The target is a polymerase nucleotidyl transferase domain-containing protein from Clostridia, possibly just one domain of it. Its binding site spans helices, strands and loops, with hydrophobic side chains lying beside acidic ones.

Target sequence: MSPNQKAIDIARLYVETLRKKNLPIKSVILFGSQARGDYESDSDIDVLVVTEKLDAKIREVILNEAFEISLDKDVVLIPLIYDLEKFESPLFRSGPLYQSISREGIIILAYPHFRG

The starting design is a 66-residue minibinder: HEEREEKEREIEEIASKFNRRELIRLRILIKQEIYQNGYEPDDEESEDKIVEIAYRVAKAFAEEIQ

A model of the two together, with the target as the first chain:
Amino acid sequence: MSPNQKAIDIARLYVETLRKKNLPIKSVILFGSQARGDYESDSDIDVLVVTEKLDAKIREVILNEAFEISLDKDVVLIPLIYDLEKFESPLFRSGPLYQSISREGIIILAYPHFRG
Amino acid sequence: HEEREEKEREIEEIASKFNRRELIRLRILIKQEIYQNGYEPDDEESEDKIVEIAYRVAKAFAEEIQ
């Protein structure tokens, strides 16, 4: 199964919009069916967004940009938003989501110390 | 199983009244809540919990935009 190139391109666009907002984004990783290649035409585009810090304003911008891209591109772009503390936490790192992302995820924006 | 299927139908009924912008926003909110509760959206073993989360979020969203 091949990853969805359209989803990759949309995720790259998303990174560009977040960078223009000067958000402290450290990593963006495409995961789920779009990354595995078993997507359907109406499948969500799931991305993990890792920020250096996270507050209500940062979360609101990340969600709003995903919403605007979803409208513009006629897709459903779903960010899962973690700060570095949660992303590096043993609880997350030992869980099934981290294992799936490590196995099947496609890195759109690299986190320098990301080890799968 | 019957109770979960009924909740799924209620979610569809609630969502049938939303325009496209509202449906996209609702779907984002639902998946955020599923992930925050430690589930993956397609986890078959947690299907009852996932549907309950989706139901609660859909009802709250409908009340907010009323």

The binder presents its second helix to the site. Each candidate is made from the best design so far, the incumbent, and compared with it. All the structures here, and every gain, loss or tie, are computational estimates rather than measurements.

## Candidate 1

Would R20V/R25I/Y35L be predicted to bind better or worse than the starting design? Far worse, so it is dropped.

In the starting binder, R20 forms a salt bridge with target D74, R25 rests against target F67, and Y35 meets target F31 and L80. The candidate has no reliable modelled placement, so its new contacts are unknown. Smaller aliphatic side chains may fail to replace the lost charge and aromatic surface, but no single mutation can be blamed.

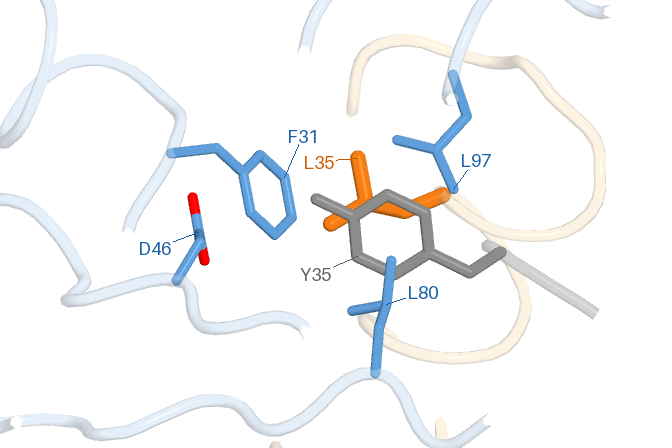
Y35L beside target F31, D46, L80 and L97, with the old side chain gray, the new one orange and target residues blue, as in all the close-ups. These views use one predicted model apiece and draw its polar contacts as dashes; the text follows the consensus of the predictions, so the two can differ.

## Candidate 2

Would you keep R20K or drop it? Either would do, since predicted binding hardly shifts. The incumbent stays.

The binder's lysine preserves the salt bridge to target D74 but gives up arginine's hydrogen bond to the target's S70 backbone and its packing against L71 and D74. Those extra contacts appear to add little.

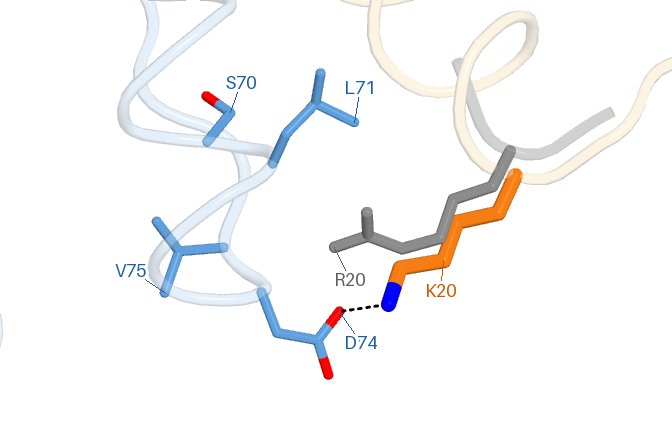
R20K with target S70, L71, D74 and V75.

## Candidate 3

With R25E/Q32M/Q36R, would you expect a stronger or weaker binder? Neither; the prediction is comparable, and nothing is carried forward.

Binder E25 still lies against target F67 despite the reversed charge. Binder M32 touches target P79 but loses glutamine's backbone hydrogen bond there and its contact with L63, while binder R36 puts a positive charge near target R59. Binder R27 gains a hydrogen bond to the target's D42 backbone, so gains and losses may cancel.

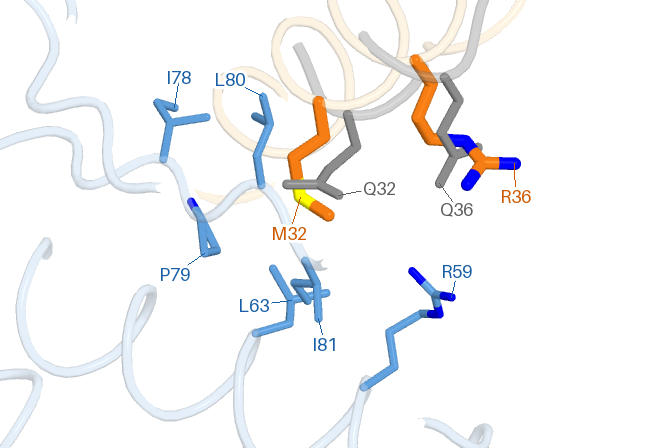
Q32M/Q36R with target R59, L63 and I78 through I81.

## Candidate 4

Might R21Q/E40L/D42E weaken predicted binding? It comes out about equivalent, and the incumbent remains.

Binder Q21 covers target F67 and L71 as arginine did. In a binder loop, L40 settles against target L97, which glutamate only grazed, while position 42 makes no lasting contact before or after. The added hydrophobic contact brings no net benefit in this combination.

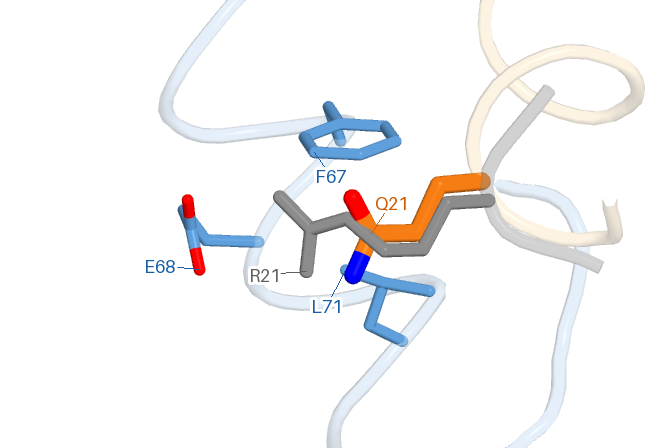
R21Q with target F67, E68 and L71.

## Candidate 5

Does R25M make the binder less effective in the model? No, about equally effective, and it is not adopted.

Methionine lies against target F67 just as arginine did. Elsewhere, binder Q32 loses its hydrogen bond to target P79 without evident cost. Position 25 seems to need only a side chain that reaches the aromatic ring, charged or not.

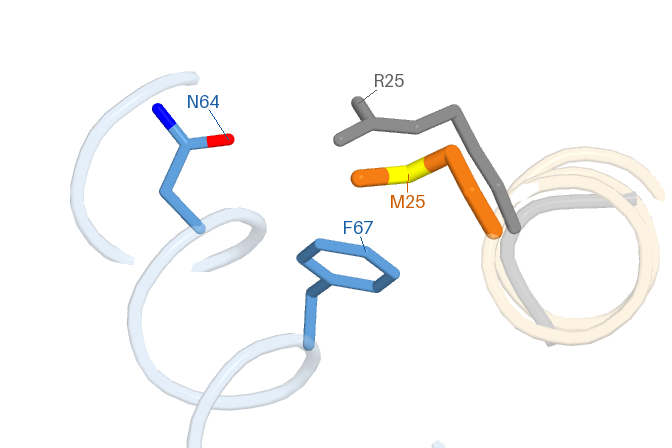
R25M with target N64 and F67.

## Candidate 6

Would Q32S be expected to bind better or worse than the incumbent? Better, and it becomes the new incumbent.

Serine keeps the hydrogen bond to the target's P79 backbone and gives up contact with L63. One helical turn along, binder Y35 gains a hydrogen bond to target D46 and packs against D46 and I78, while binder I24 loses touch with target S70 and L71. A plausible reading is that the shorter side chain lets this end of the helix settle more snugly.

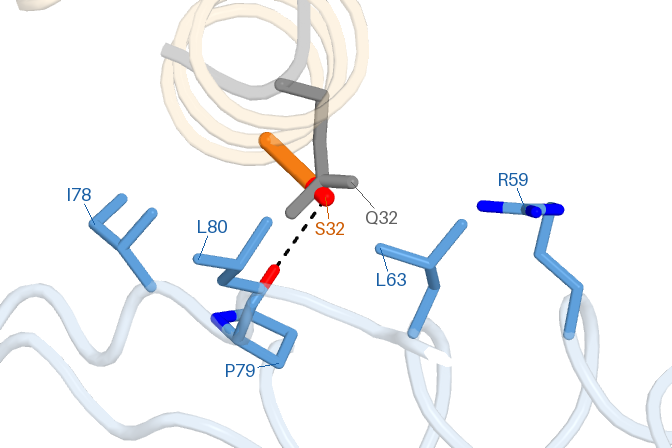
Q32S with target R59, L63, I78, P79 and L80.

## Candidate 7

Is R21K one to keep or to drop? It makes little difference to predicted binding, so the Q32S design stays.

The binder's lysine holds on to target L71 but no longer reaches F67. That contact appears dispensable, perhaps because other binder residues also cover the ring.

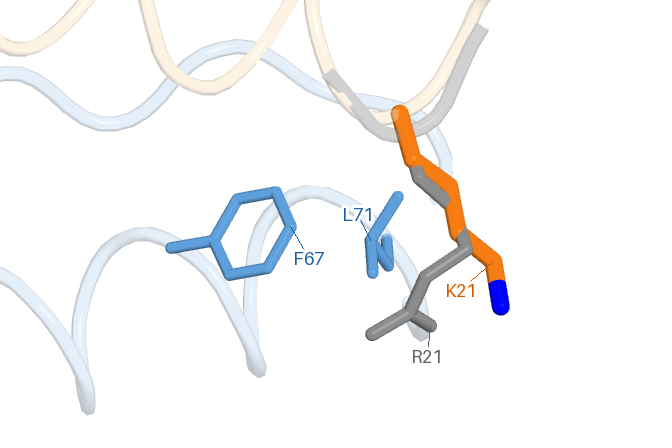
R21K with target F67 and L71.

## Candidate 8

If R20K/I28V/Q36M were made, would you expect stronger or weaker binding? Much weaker in the prediction, and the candidate is discarded.

Binder K20 retains the salt bridge to target D74. Binder V28, a carbon shorter than isoleucine, keeps target I78 but loses F67. In the incumbent, binder Q36 touches target L80 and makes hydrogen bonds involving the target's I81 backbone and K86; methionine only brushes these residues. A new salt bridge from binder R21 to target E68 does not compensate. Since R20K was neutral earlier, suspicion falls on positions 28 and 36.

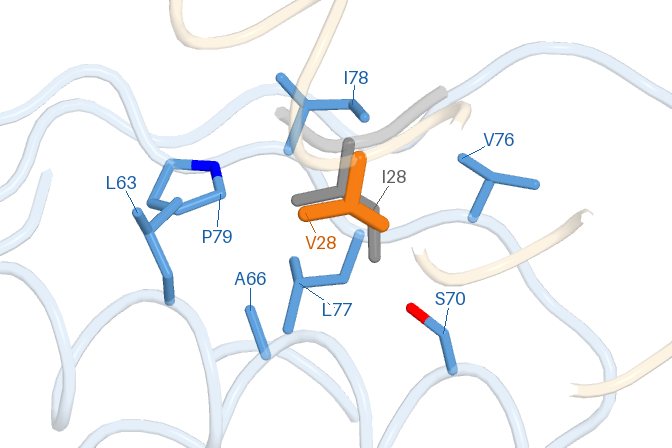
I28V with target L63, A66, S70 and V76 through P79.

## Candidate 9

Could you tell whether R20Y/R21K/Q36A makes a weaker binder? It is predicted to be stronger, in fact, and all three mutations join Q32S in the incumbent.

Binder Y20 replaces the salt bridge to target D74 with a hydrogen bond, and binder K21 again touches only target L71. Binder A36 loses glutamine's contacts with target L80 and I81 but keeps a hydrogen bond to target K86 through its own backbone. These contacts do not explain the gain. Alanine favors helices and may fit easily here, though its contribution is not isolated.

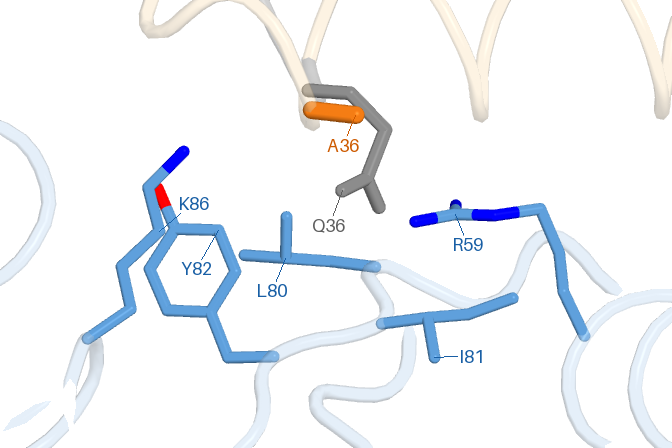
Q36A with target R59, L80, I81, Y82 and K86.

## Candidate 10

Does S32A reduce the binder's predicted effectiveness? No, it is much the same, and serine stays.

Alanine cannot make serine's hydrogen bond to the target's P79 backbone and only skims the nearby surface. Because that costs so little, the advantage of Q32S probably comes from small size more than from the hydroxyl group.

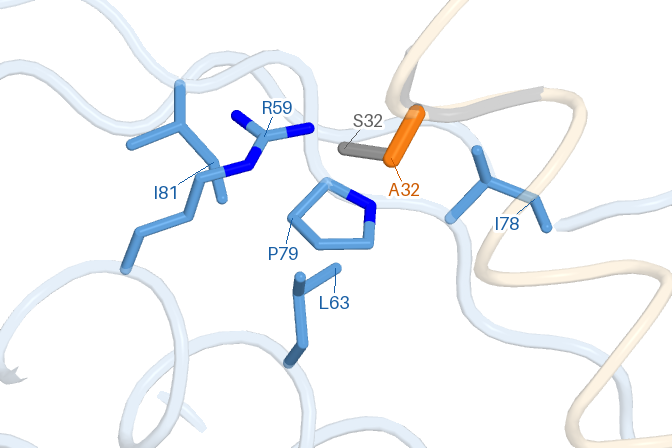
S32A with target R59, L63, I78, P79 and I81.

## Candidate 11

Would Y20M/I28L/L29A bind better or worse in the model? Worse, so the incumbent holds.

Binder M20 trades the hydrogen bond to target D74 for packing against F67, S70 and L71. Binder L28 keeps target I78 but exchanges F67 for L80, and binder A29 loses leucine's faint contact with target L63. The whole binder shifts, parting its R27 from target V76 and its S32 from target P79. Leucine branches differently from isoleucine and may encourage the slip, but the other mutations could too.

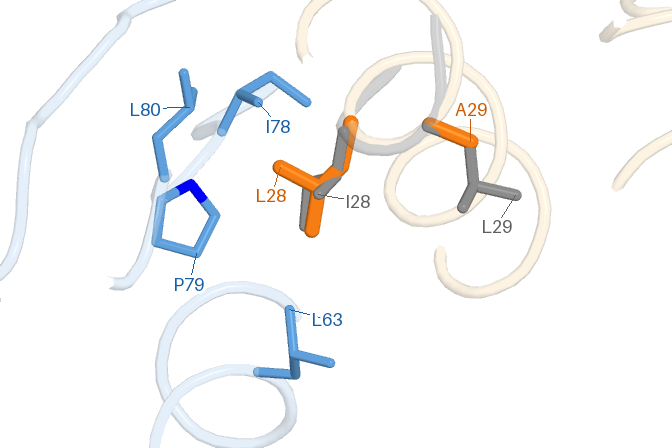
I28L/L29A with target L63, I78, P79 and L80, the old binder overlaid on the new pose.

## Candidate 12

Would you keep I28L/S32A/Y35R or drop it? Drop it; predicted binding suffers badly.

The model finds no convincing way to dock this candidate. In the incumbent, binder I28 spans target F67 and I78, while binder Y35 nestles among target F31, I78, L80 and L97 and hydrogen-bonds to D46. Arginine could in principle pair with that aspartate, but its charge is a poor match for the hydrophobic surroundings. S32A was harmless alone, which points toward the other two mutations.

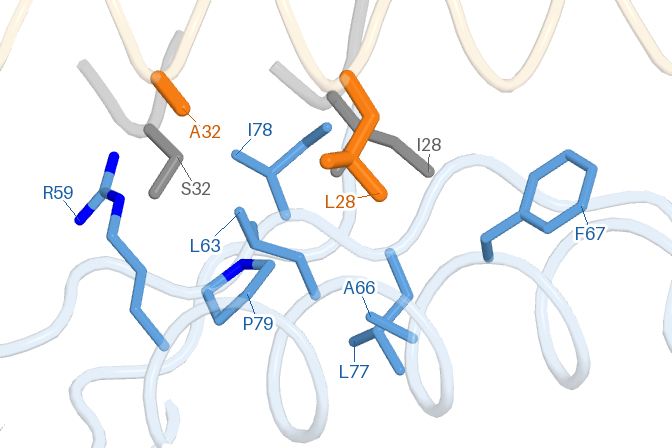
I28L/S32A with target R59, L63, A66, F67 and L77 through P79.

## Candidate 13

Would you expect K21R/I28T/Y35M to give a stronger or weaker binder? A far weaker one by prediction, and it is set aside.

Again there is no trustworthy bound arrangement to inspect. K21R restores a binder residue that served equally well earlier. Threonine brings a hydroxyl to the hydrophobic spot between target F67 and I78, and methionine lacks both tyrosine's ring and its hydroxyl for target D46. Either could account for the loss.

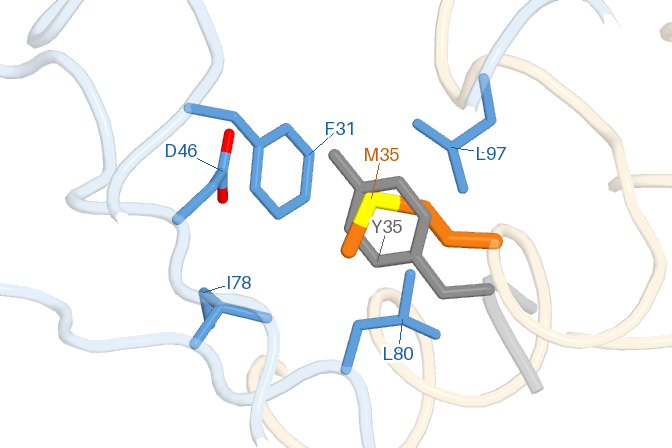
Y35M with target F31, D46, I78, L80 and L97.

## Candidate 14

Might R27F leave the binder with weaker predicted affinity? Yes, much weaker, so arginine is retained.

Binder R27 forms a salt bridge with target D44 and leans on V76. Phenylalanine touches both and adds target I78, but places a nonpolar ring against the carboxylate. This lone mutation suggests that extra packing cannot replace the charge pair.

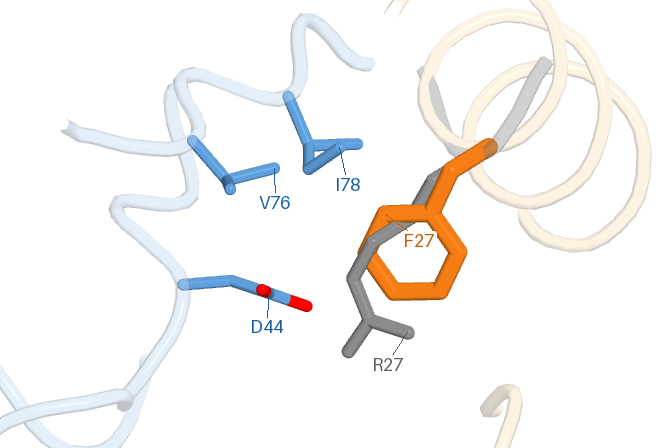
R27F with target D44, V76 and I78.

## Candidate 15

Does H1N/F18M/E52A make the binder less effective, as modelled? No, more effective, and it takes over as the incumbent.

Binder positions 1 and 18 lie in loops and position 52 in the third helix. None makes lasting contact with the target before or after, so contacts cannot explain the result. An effect on the binder's own fold is possible, but no one mutation can take the credit.

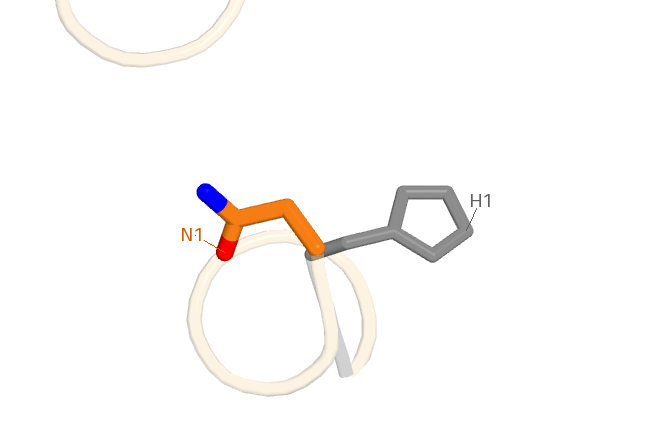
H1N, with no target residue near enough to be drawn.

## Candidate 16

Would K21E/E22Q/R25M be predicted to bind better or worse than the incumbent? Neither; it is about the same and is not taken up.

Binder E21 touches target F67 as well as L71, binder I24 regains target L71, and binder position 22 stays out of contact. Binder M25 keeps target F67 but loses the hydrogen bond that arginine makes to target N64 in this incumbent. The tie suggests again that charge matters little at positions 21 and 25.

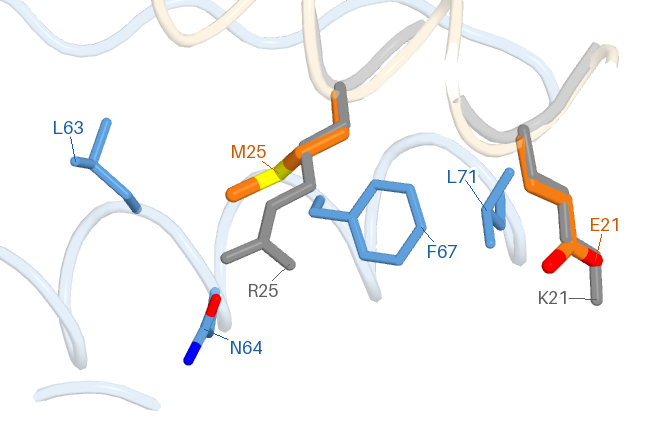
K21E/R25M with target L63, N64, F67 and L71.

## What the predictions favor

The best design is candidate 15, which carries H1N/F18M/R20Y/R21K/Q32S/Q36A/E52A. It is predicted to bind far better than the starting design, with a confidently modelled interface.

Final sequence: NEEREEKEREIEEIASKMNYKELIRLRILIKSEIYANGYEPDDEESEDKIVAIAYRVAKAFAEEIQ

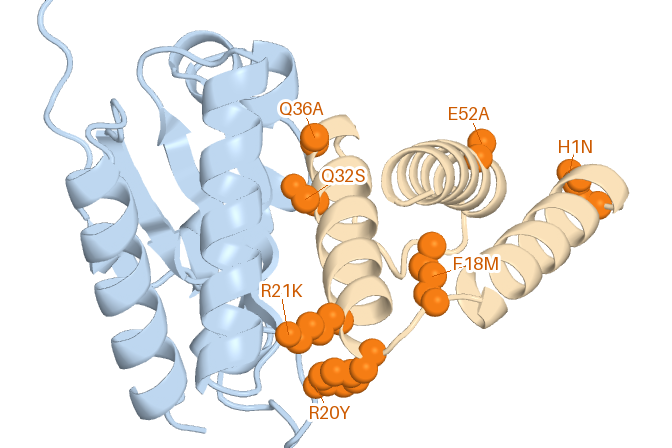
The whole final complex, with the target pale blue, the binder pale orange and side chains that differ from the start as orange spheres.

The predictions favor a helix that offers positive charge to the target's acidic patch and close-fitting hydrophobic groups to the surface beside it. Binder R27 pairs with target D44, and binder K31, never varied, pairs with D44 and D46. Binder I28 bridges target F67 and I78, while binder Y35 supplies a ring for target F31, I78, L80 and L97 and a hydroxyl for D46. Every candidate replacing I28 or Y35 fares worse, though always with other mutations present.

Binder position 32 favors a small residue, serine or alanine, and alanine is accommodated at 36. Positions 21 and 25 accept long side chains of varied charge against target L71 and F67. Position 20 does not seem to need a salt bridge, and its tyrosine is not among the final design's steady contacts.

The changes to avoid, on these predictions, are trading the charge at binder position 27 for a hydrophobic ring, shrinking or reshaping I28, and giving up the tyrosine at 35.